# Reshaping a nanobody interface on an HxlR family regulator

The nanobody covered a largely helical surface of its target, an HxlR family transcriptional regulator from Bacteroidota. There a hydrophobic patch lay beside the end of a helix and a short loop, with charged side chains around the rim. All structures and outcomes described here were computed from models of the complex, not measured.

Target sequence: MPVVIACRQNMIAIQDTLDVISGKWRIPIIVCLTMRPELSFTELKEELVYISAKVLSAELRFMEENNLVSREVKKTTTLTVKYSLTAYGRTLERLLFSLMDWGLTHRVQITGKQALEVSNEDYINALRANLPPVVPGIV

Starting nanobody: QVQLQESGGGLVQAGGSLRLSCAASGNTSSTDAYGWYRQAPGKEREFVAGINIFGTGYADSVKGRFTISRDNAKNTVYLQMNSLKPEDTAVYYCAAGESLSDLEYWGQGTQVTVSS

This is the structural model for those sequences.
């Protein structure tokens, strides 16, 4: 039987996803925007310690141009620009959850115990109901 | 259909503590996010705290004093309020939905009054 090695178009789709979510700040910005209904530029910069205003502005522009983030002028006490996830941007939440779930499983594999068990206790317990302790060498 | 019922409100002196509860019932399979909002008389409703699959978020005015948590076995979300100030006086509402940007279900609210 010959061994077939093929280049798959599915790698292009995975690369497209990585182009959207890769980088030091892309995922942290998206997560911040999942955790509060909306955030000003200043609030985002404060949450993302050490990000420069130039970098944050470029990241938000990229996300707006890709329909991931909505920018809205609010007339409250003062004129304030607020950022939030679009409906399309919210579809990334399930992807990021899958990444987090895999990372938690990997941490258990490396440490042999629950390394991160705190924040969403009932959620973690539900995951544990379906995740046996990882046994090294299963391939 | 999700129904939310808040409890635990009341009158407390400044510096005191209260714990609010939000019991969720019905089909909660699509409610991944919960939020607490508050509305003082004559003011707009404002975000206080939220919880989703990634963690928690707080309004700047309550950071360090308030803690949101959830018990999925009981389908209940809590807001622990410490170091209460008269400015915290409001009706507190629990809300739930798929994300903190899409909170479809709301409770009836519970009154919190902080006296000086």
């Amino acid at each position: 039987m010959p061994v077939v090695i093929a280049c798959r178009q599915n790698m292009i789709a995975i690369q497209d996803t990585l182009d959207v979510i890769s980088g030091k700040w892309r995922i942290p910005i998206i997560v911040c925007l999942t955790m509060r209904p909306e955030l000003s530029f200043t609030e985002l910069k404060e949450e993302l310690v050490y990000i420069s205003a130039k970098v944050l502005s470029a990241e938000l522009r990229f996300m707006e141009e890709n329909n991931l983030v909505s920018r809205e002028v609010k007339k409250t006490t003062t004129l304030t620009v607020k950022y939030s996830l679009t409906a399309y941007g919210r579809t990334l939440e399930r992807l990021l959850f899958s990444l987090m779930d895999w990372g938690l499983t990997h941490r258990v594999q490396i440490t042999g115990k629950q390394a991160l068990e705190v924040s969403n206790e009932d959620y973690i317990n539900a995951l544990r109901a379906n995740l046996p302790p990882v046994v090294p060498g299963i391939v | 259909q999700v129904q939310l019922q808040e409890s635990g409100g009341g009158l407390v002196q400044a510096g005191g503590s209260l714990r609010l509860s939000c019991a969720a019932s019905g089909n909660t399979s699509s409610t991944d996010a919960y939020g607490w909002y508050r509305q003082a008389p004559g003011k707009e409703r404002e975000f206080v705290a939220g919880i989703n699959i990634f963690g928690t978020g707080y309004a700047d005015s309550v950071k360090g004093r308030f803690t949101i948590s959830r018990d999925n076995a009981k389908n209940t979300v809590y807001l622990q309020m410490n170091s209460l100030k008269p400015e915290d006086t409001a009706v507190y509402y629990c809300a739930a939905g798929e994300s903190l940007s899409d909170l479809e279900y709301w409770g009836q609210g519970t009154q919190v009054t902080v006296s000086s």

In the starting model, binder Phe54 in CDR2 lay against target Val31, Thr34, Glu93, Leu96, Phe97 and Met100, while binder Asn52 hydrogen-bonded to target Thr34. The binder's framework Phe47 covered target Arg36 and Pro37, and CDR3 reached target Met35 and Arg90. Each variant was made from the best design so far, called the template.

## L100E and D102N

The CDR3 pair L100E and D102N sharply decreased predicted affinity. Binder Leu100 had rested on target Met35, with binder Asp102 grazing target Arg90, and the variant could not be placed reliably. Setting a carboxylate against methionine was a plausible cost, although the two substitutions were not separated.

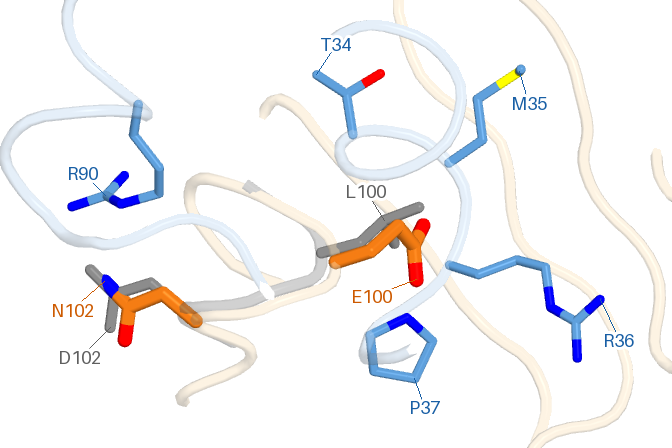
L100E and D102N near target Met35 and Arg90, with old side chains gray, new ones orange and target residues blue. These views use one predicted model apiece and draw its polar contacts as dashes; the text counts only contacts that most of the models share.

## I53R and G57S

With I53R and G57S in CDR2, the variant ranked better and became the template. Binder Ile53 had contacted target Phe97; arginine kept that contact, reached target Met100 and formed a salt bridge with target Asp101. Its aliphatic stem and charged tip seemed suited to a hydrophobic patch with an acidic edge.

Binder Ser57 settled against target Met35 and Arg36, which glycine had only brushed, and hydrogen-bonded to the Met35 backbone. The pose also shifted, adding hydrogen bonds from binder Tyr58 to target Arg36 and binder Ser99 to target Glu93, while binder Asn52 lost a bond to target Thr34. Either substitution could have supplied the gain.

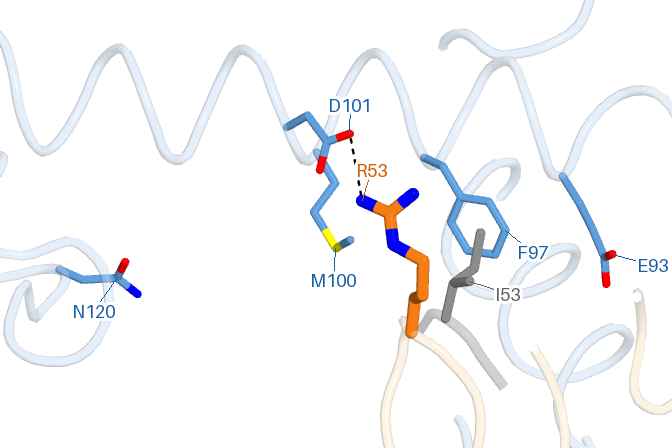
I53R beside target Phe97, Met100 and Asp101.

## R53N, G55K and S57G

The calculation strongly disfavored R53N, G55K and S57G together, and no dependable pose emerged. They removed the binder's salt bridge to target Asp101 and its serine hydrogen bond, and put a long lysine where glycine had skimmed target Met35. Any of these might have contributed.

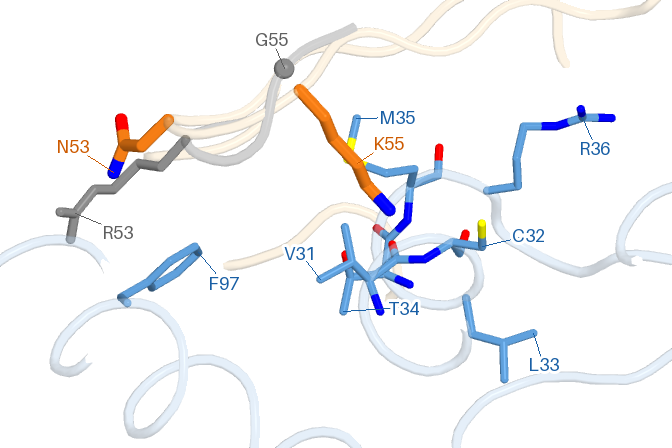
G55K and R53N laid onto the template pose, near target Met35 and Phe97.

## S57R and S99T

S57R with S99T was expected to reduce affinity greatly. Binder Ser57 had hydrogen-bonded to the target Met35 backbone, and binder Ser99 in CDR3 to target Glu93. Larger side chains may have disturbed these short polar contacts, but the variant's placement was too uncertain to tell.

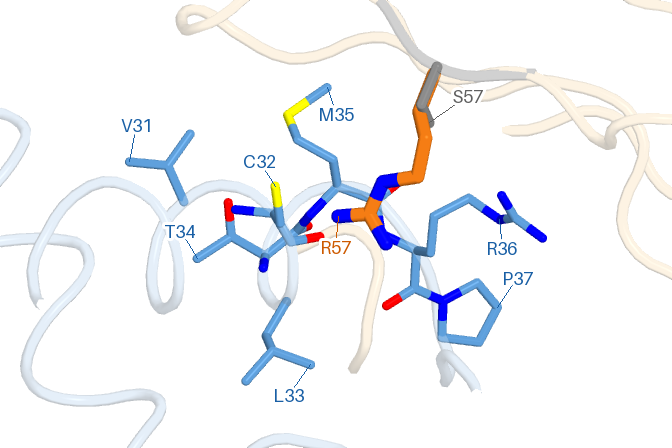
S57R overlaid on the template pose, beside target Met35, Arg36 and Pro37.

## S101G and D102G

Introducing S101G and D102G made the design rank far worse. Both original binder residues had leaned on target Arg90, and the serine had hydrogen-bonded to the backbone of target Leu33. The model found no convincing arrangement, perhaps because consecutive glycines removed side-chain contacts and loosened CDR3.

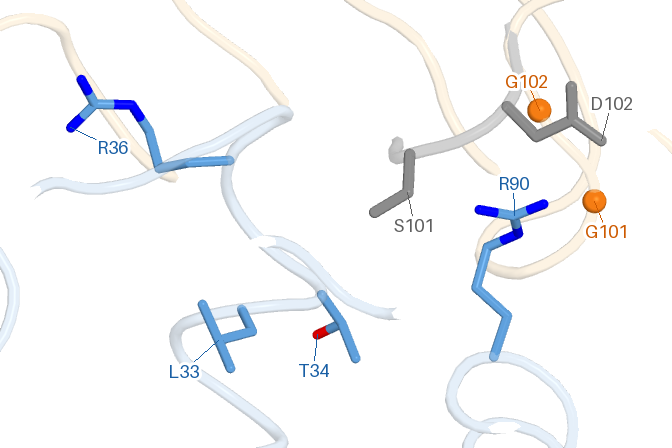
S101G and D102G laid onto the template pose, near target Leu33 and Arg90.

## Y58R and L100I

Predicted affinity increased with Y58R in CDR2 and L100I in CDR3, and both were carried forward. Binder Leu100 had touched target Thr34 and Met35, whereas isoleucine lay along target Met35, Arg36 and Pro37, suggesting that its branching fitted this loop. Binder Arg58 made only glancing contact with target Arg36, without the tyrosine's backbone hydrogen bond.

Elsewhere, binder Asp32 met target Phe97 and binder Asn52 regained its bond to target Thr34, while binder Tyr37 and Phe54 left target Pro37 and Met35, respectively. Neither substitution could be credited alone.

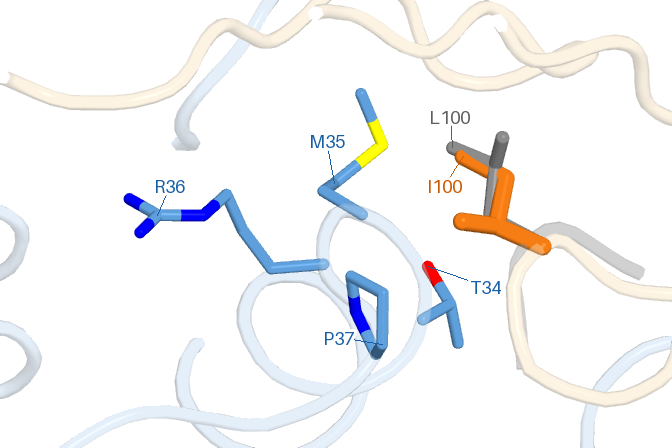
L100I alongside target Thr34, Met35, Arg36 and Pro37.

## F54K and S101T

The variant carrying F54K and S101T was heavily disfavored by the calculation. Binder Phe54 had occupied the hydrophobic patch, while binder Ser101 had only skirted target Pro37 and Arg90. No trustworthy pose remained, plausibly because lysine brought a charge to the nonpolar surface the ring had covered.

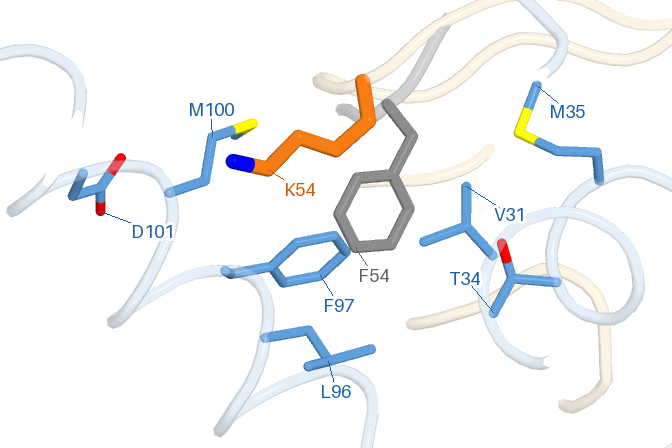
F54K superimposed on the template pose, among target Val31, Leu96, Phe97 and Met100.

## G55R, I100T and S101N

Combining G55R, I100T and S101N produced a large decrease in predicted affinity and left the binding mode unresolved. Threonine offered less nonpolar surface than binder Ile100 had laid across target Met35 to Pro37. Binder Gly55 and Ser101 had made only faint contacts, though bulkier replacements might have caused crowding.

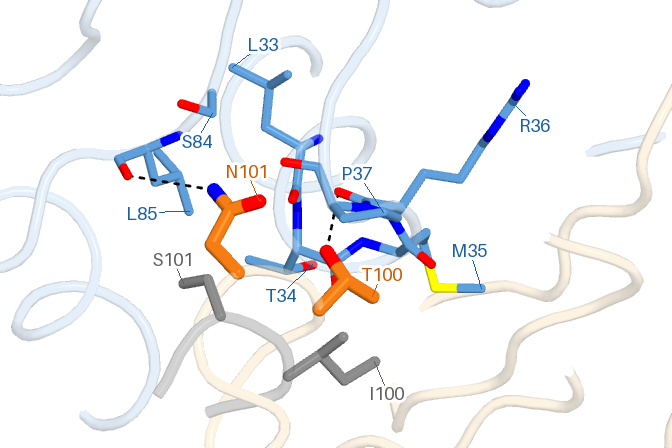
I100T and S101N near target Met35, Arg36, Pro37 and Ser84.

## R53I, S57G and I100L

The reversions R53I, S57G and I100L ranked far worse than the template. In a shifted pose, binder Ile53 kept target Phe97 but lost target Met100 and the Asp101 salt bridge. Binder Gly57 lacked the serine's hydrogen bond, and binder Leu100 held only target Met35. Binder Asp60 also came close to the like-charged target Glu47. New contacts, such as binder Ser101 against target Arg90, apparently did not compensate.

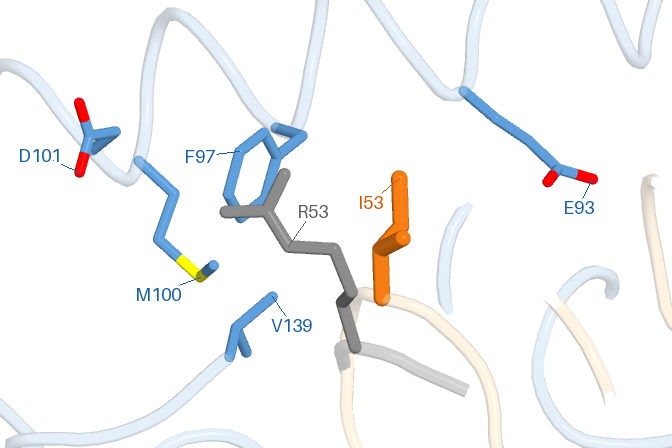
R53I with target Glu93, Phe97, Met100 and Asp101.

## F54M, G55R and S101N

A steep reduction in affinity was expected from F54M, G55R and S101N. The complex could not be modelled with confidence. Methionine was hydrophobic but lacked the flat ring that binder Phe54 had set against target Val31 and Phe97. The other substitutions, both at lightly contacting positions, had already appeared in a disfavored variant and might have shared the blame.

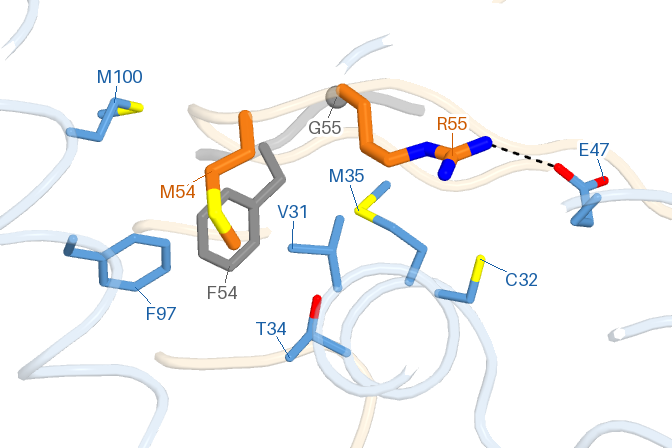
F54M and G55R near target Val31, Met35, Phe97 and Met100.

## F54Y and S99D

F54Y paired with S99D also decreased predicted affinity greatly, with no reliable placement. Tyrosine may have pushed a hydroxyl into the hydrophobic patch. Aspartate, meanwhile, replaced a binder serine lying near target Arg90 and Glu93, and could have been repelled by the glutamate.

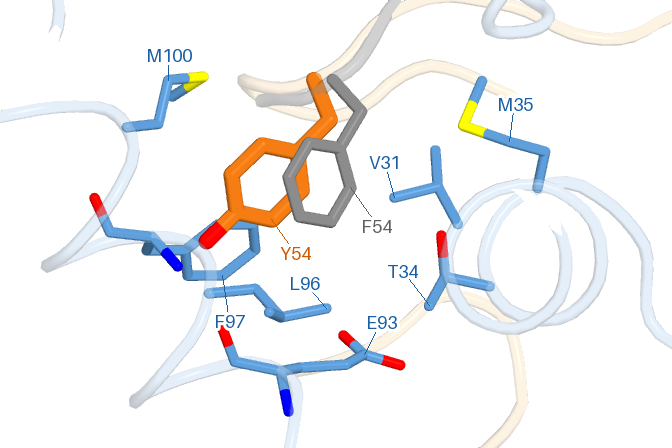
F54Y laid onto the template pose, among target Val31, Glu93, Leu96 and Phe97.

## F54I, S57Y and S101A

Together, F54I, S57Y and S101A ranked far worse. Isoleucine probably could not reproduce the ring's fit in the patch, and tyrosine was a bulky replacement for the serine beside target Met35 and Arg36. Binder Ser101 had little contact to lose. With the pose undetermined, these readings remained tentative.

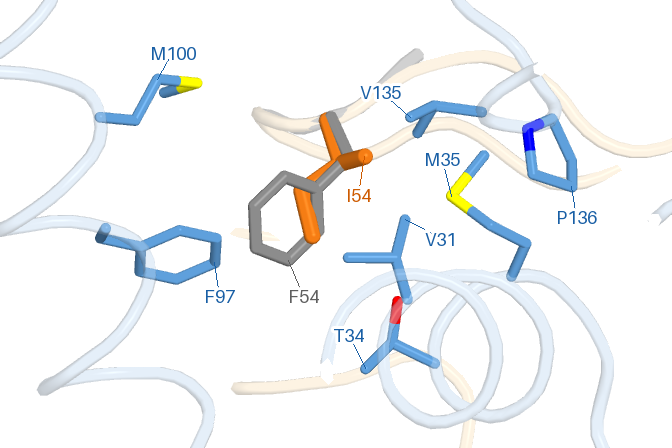
F54I overlaid on the template pose, near target Val31, Thr34, Phe97 and Met100.

## F54G, G55S and R58S

The CDR2 substitutions F54G, G55S and R58S were strongly disfavored by the calculation, which settled on no clear orientation. Binder Gly55 and Arg58 had been marginal contacts, so stripping the ring from the hydrophobic patch seemed the likeliest cause.

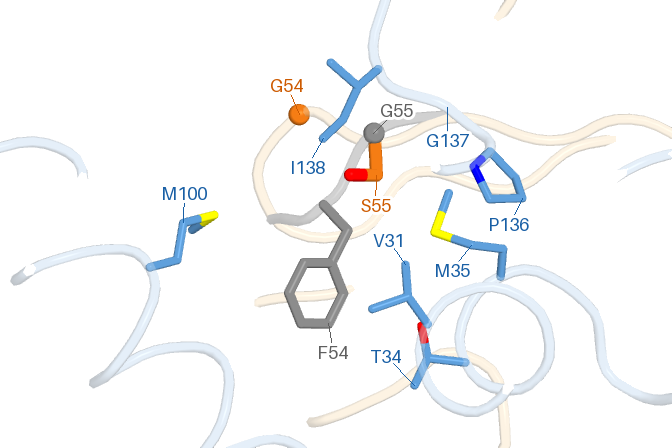
F54G and G55S placed on the template pose, near target Val31, Met35 and Met100.

## R53I, R58Y and D102G

With R53I, R58Y and D102G, predicted affinity decreased. The pose shifted, and binder Ile53 contacted target Glu93, Phe97, Tyr123 and Leu127, but the salt bridge to target Asp101 was gone. Binder positions 53 and 54 both lost target Met100, and binder Gly102 scarcely reached target Arg90. Binder position 58 stayed marginal. The new packing apparently did not repay these losses.

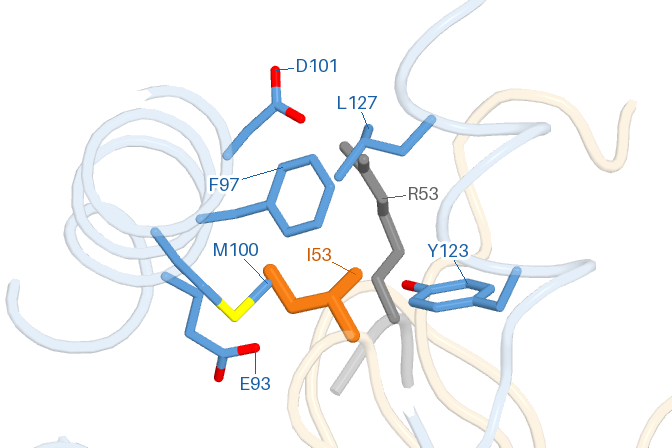
R53I among target Phe97, Asp101, Tyr123 and Leu127.

## S57N and D102N

The variant with S57N and D102N ranked worse. Binder Asn57 still lay against target Met35 and Arg36 but lacked the serine's hydrogen bond to the backbone. Binder Asn102 kept little of the aspartate's contact with target Arg90, and neutralizing an acid beside that arginine may have cost some attraction.

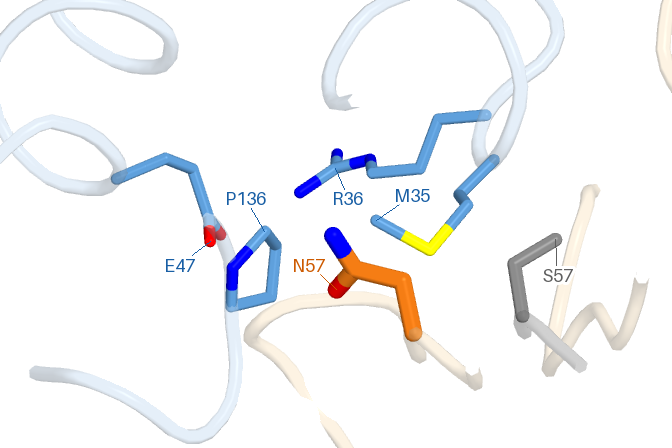
S57N beside target Met35, Arg36 and Glu47.

## D32N, T56M and S101K

D32N, T56M and S101K, one in each CDR, were expected to enhance affinity and were kept. Binder Lys101 stretched along target Pro37, Ser84 and Arg90, where serine had made little contact, so its length may have outweighed any repulsion from the arginine. Binder Asn32 stayed on target Phe97, and binder Met56, like threonine before it, only brushed target Met35.

As the pose shifted, binder Arg58 gained a backbone hydrogen bond to target Arg36, binder Ser99 bonded to target Arg90, and binder Ile100 reached target Thr34. Binder Ser57 lost its hydrogen bond, and binder Asp102 its close packing against target Arg90. The gain could not be assigned to any single substitution.

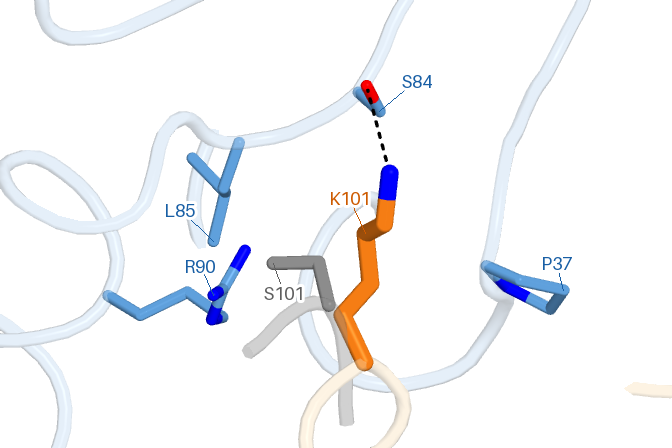
S101K beside target Pro37, Ser84, Leu85 and Arg90.

## The resulting design

That last variant was the best overall: QVQLQESGGGLVQAGGSLRLSCAASGNTSSTNAYGWYRQAPGKEREFVAGINRFGMSRADSVKGRFTISRDNAKNTVYLQMNSLKPEDTAVYYCAAGESIKDLEYWGQGTQVTVSS

It carried D32N, I53R, T56M, G57S, Y58R, L100I and S101K, ranked far better than the starting nanobody, and had a confidently predicted interface.

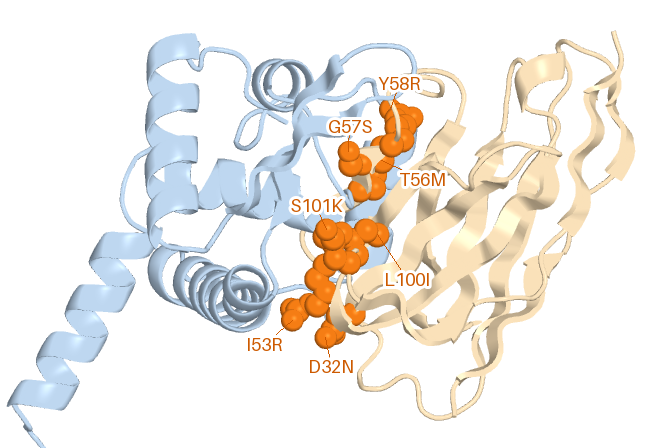
The whole final complex, with the target pale blue, the binder pale orange and side chains differing from the start shown as orange spheres.

## What the predictions favored on this surface

In CDR2, the predictions favored phenylalanine at binder position 54, covering target Val31, Thr34, Leu96, Phe97 and Met100. Every variant replacing it ranked far worse, although each carried other substitutions. The best designs also had binder Arg53 spanning the patch to target Asp101, and a small serine at binder position 57 against target Met35 and Arg36, even without its hydrogen bond.

In CDR3, the favored combination was binder Ser99 bonding to target Arg90, hydrophobic Ile100 along the target's loop, long Lys101 reaching target Ser84, and acidic Asp102 in a salt bridge with target Arg90. Binder Phe47, Asn52 and Lys63, the last paired with target Glu47, also contributed contacts but were never varied.

The calculation disfavored combinations that removed the binder's ring at 54 or added a hydroxyl to it, gave up Arg53, enlarged positions 55 or 57, made position 100 polar, or neutralized Asp102. Since substitutions always came in groups, these were preferences of whole combinations. They pointed to a binder that covered the hydrophobic patch and adjoining loop closely and met target Asp101 and Arg90 with opposite charges.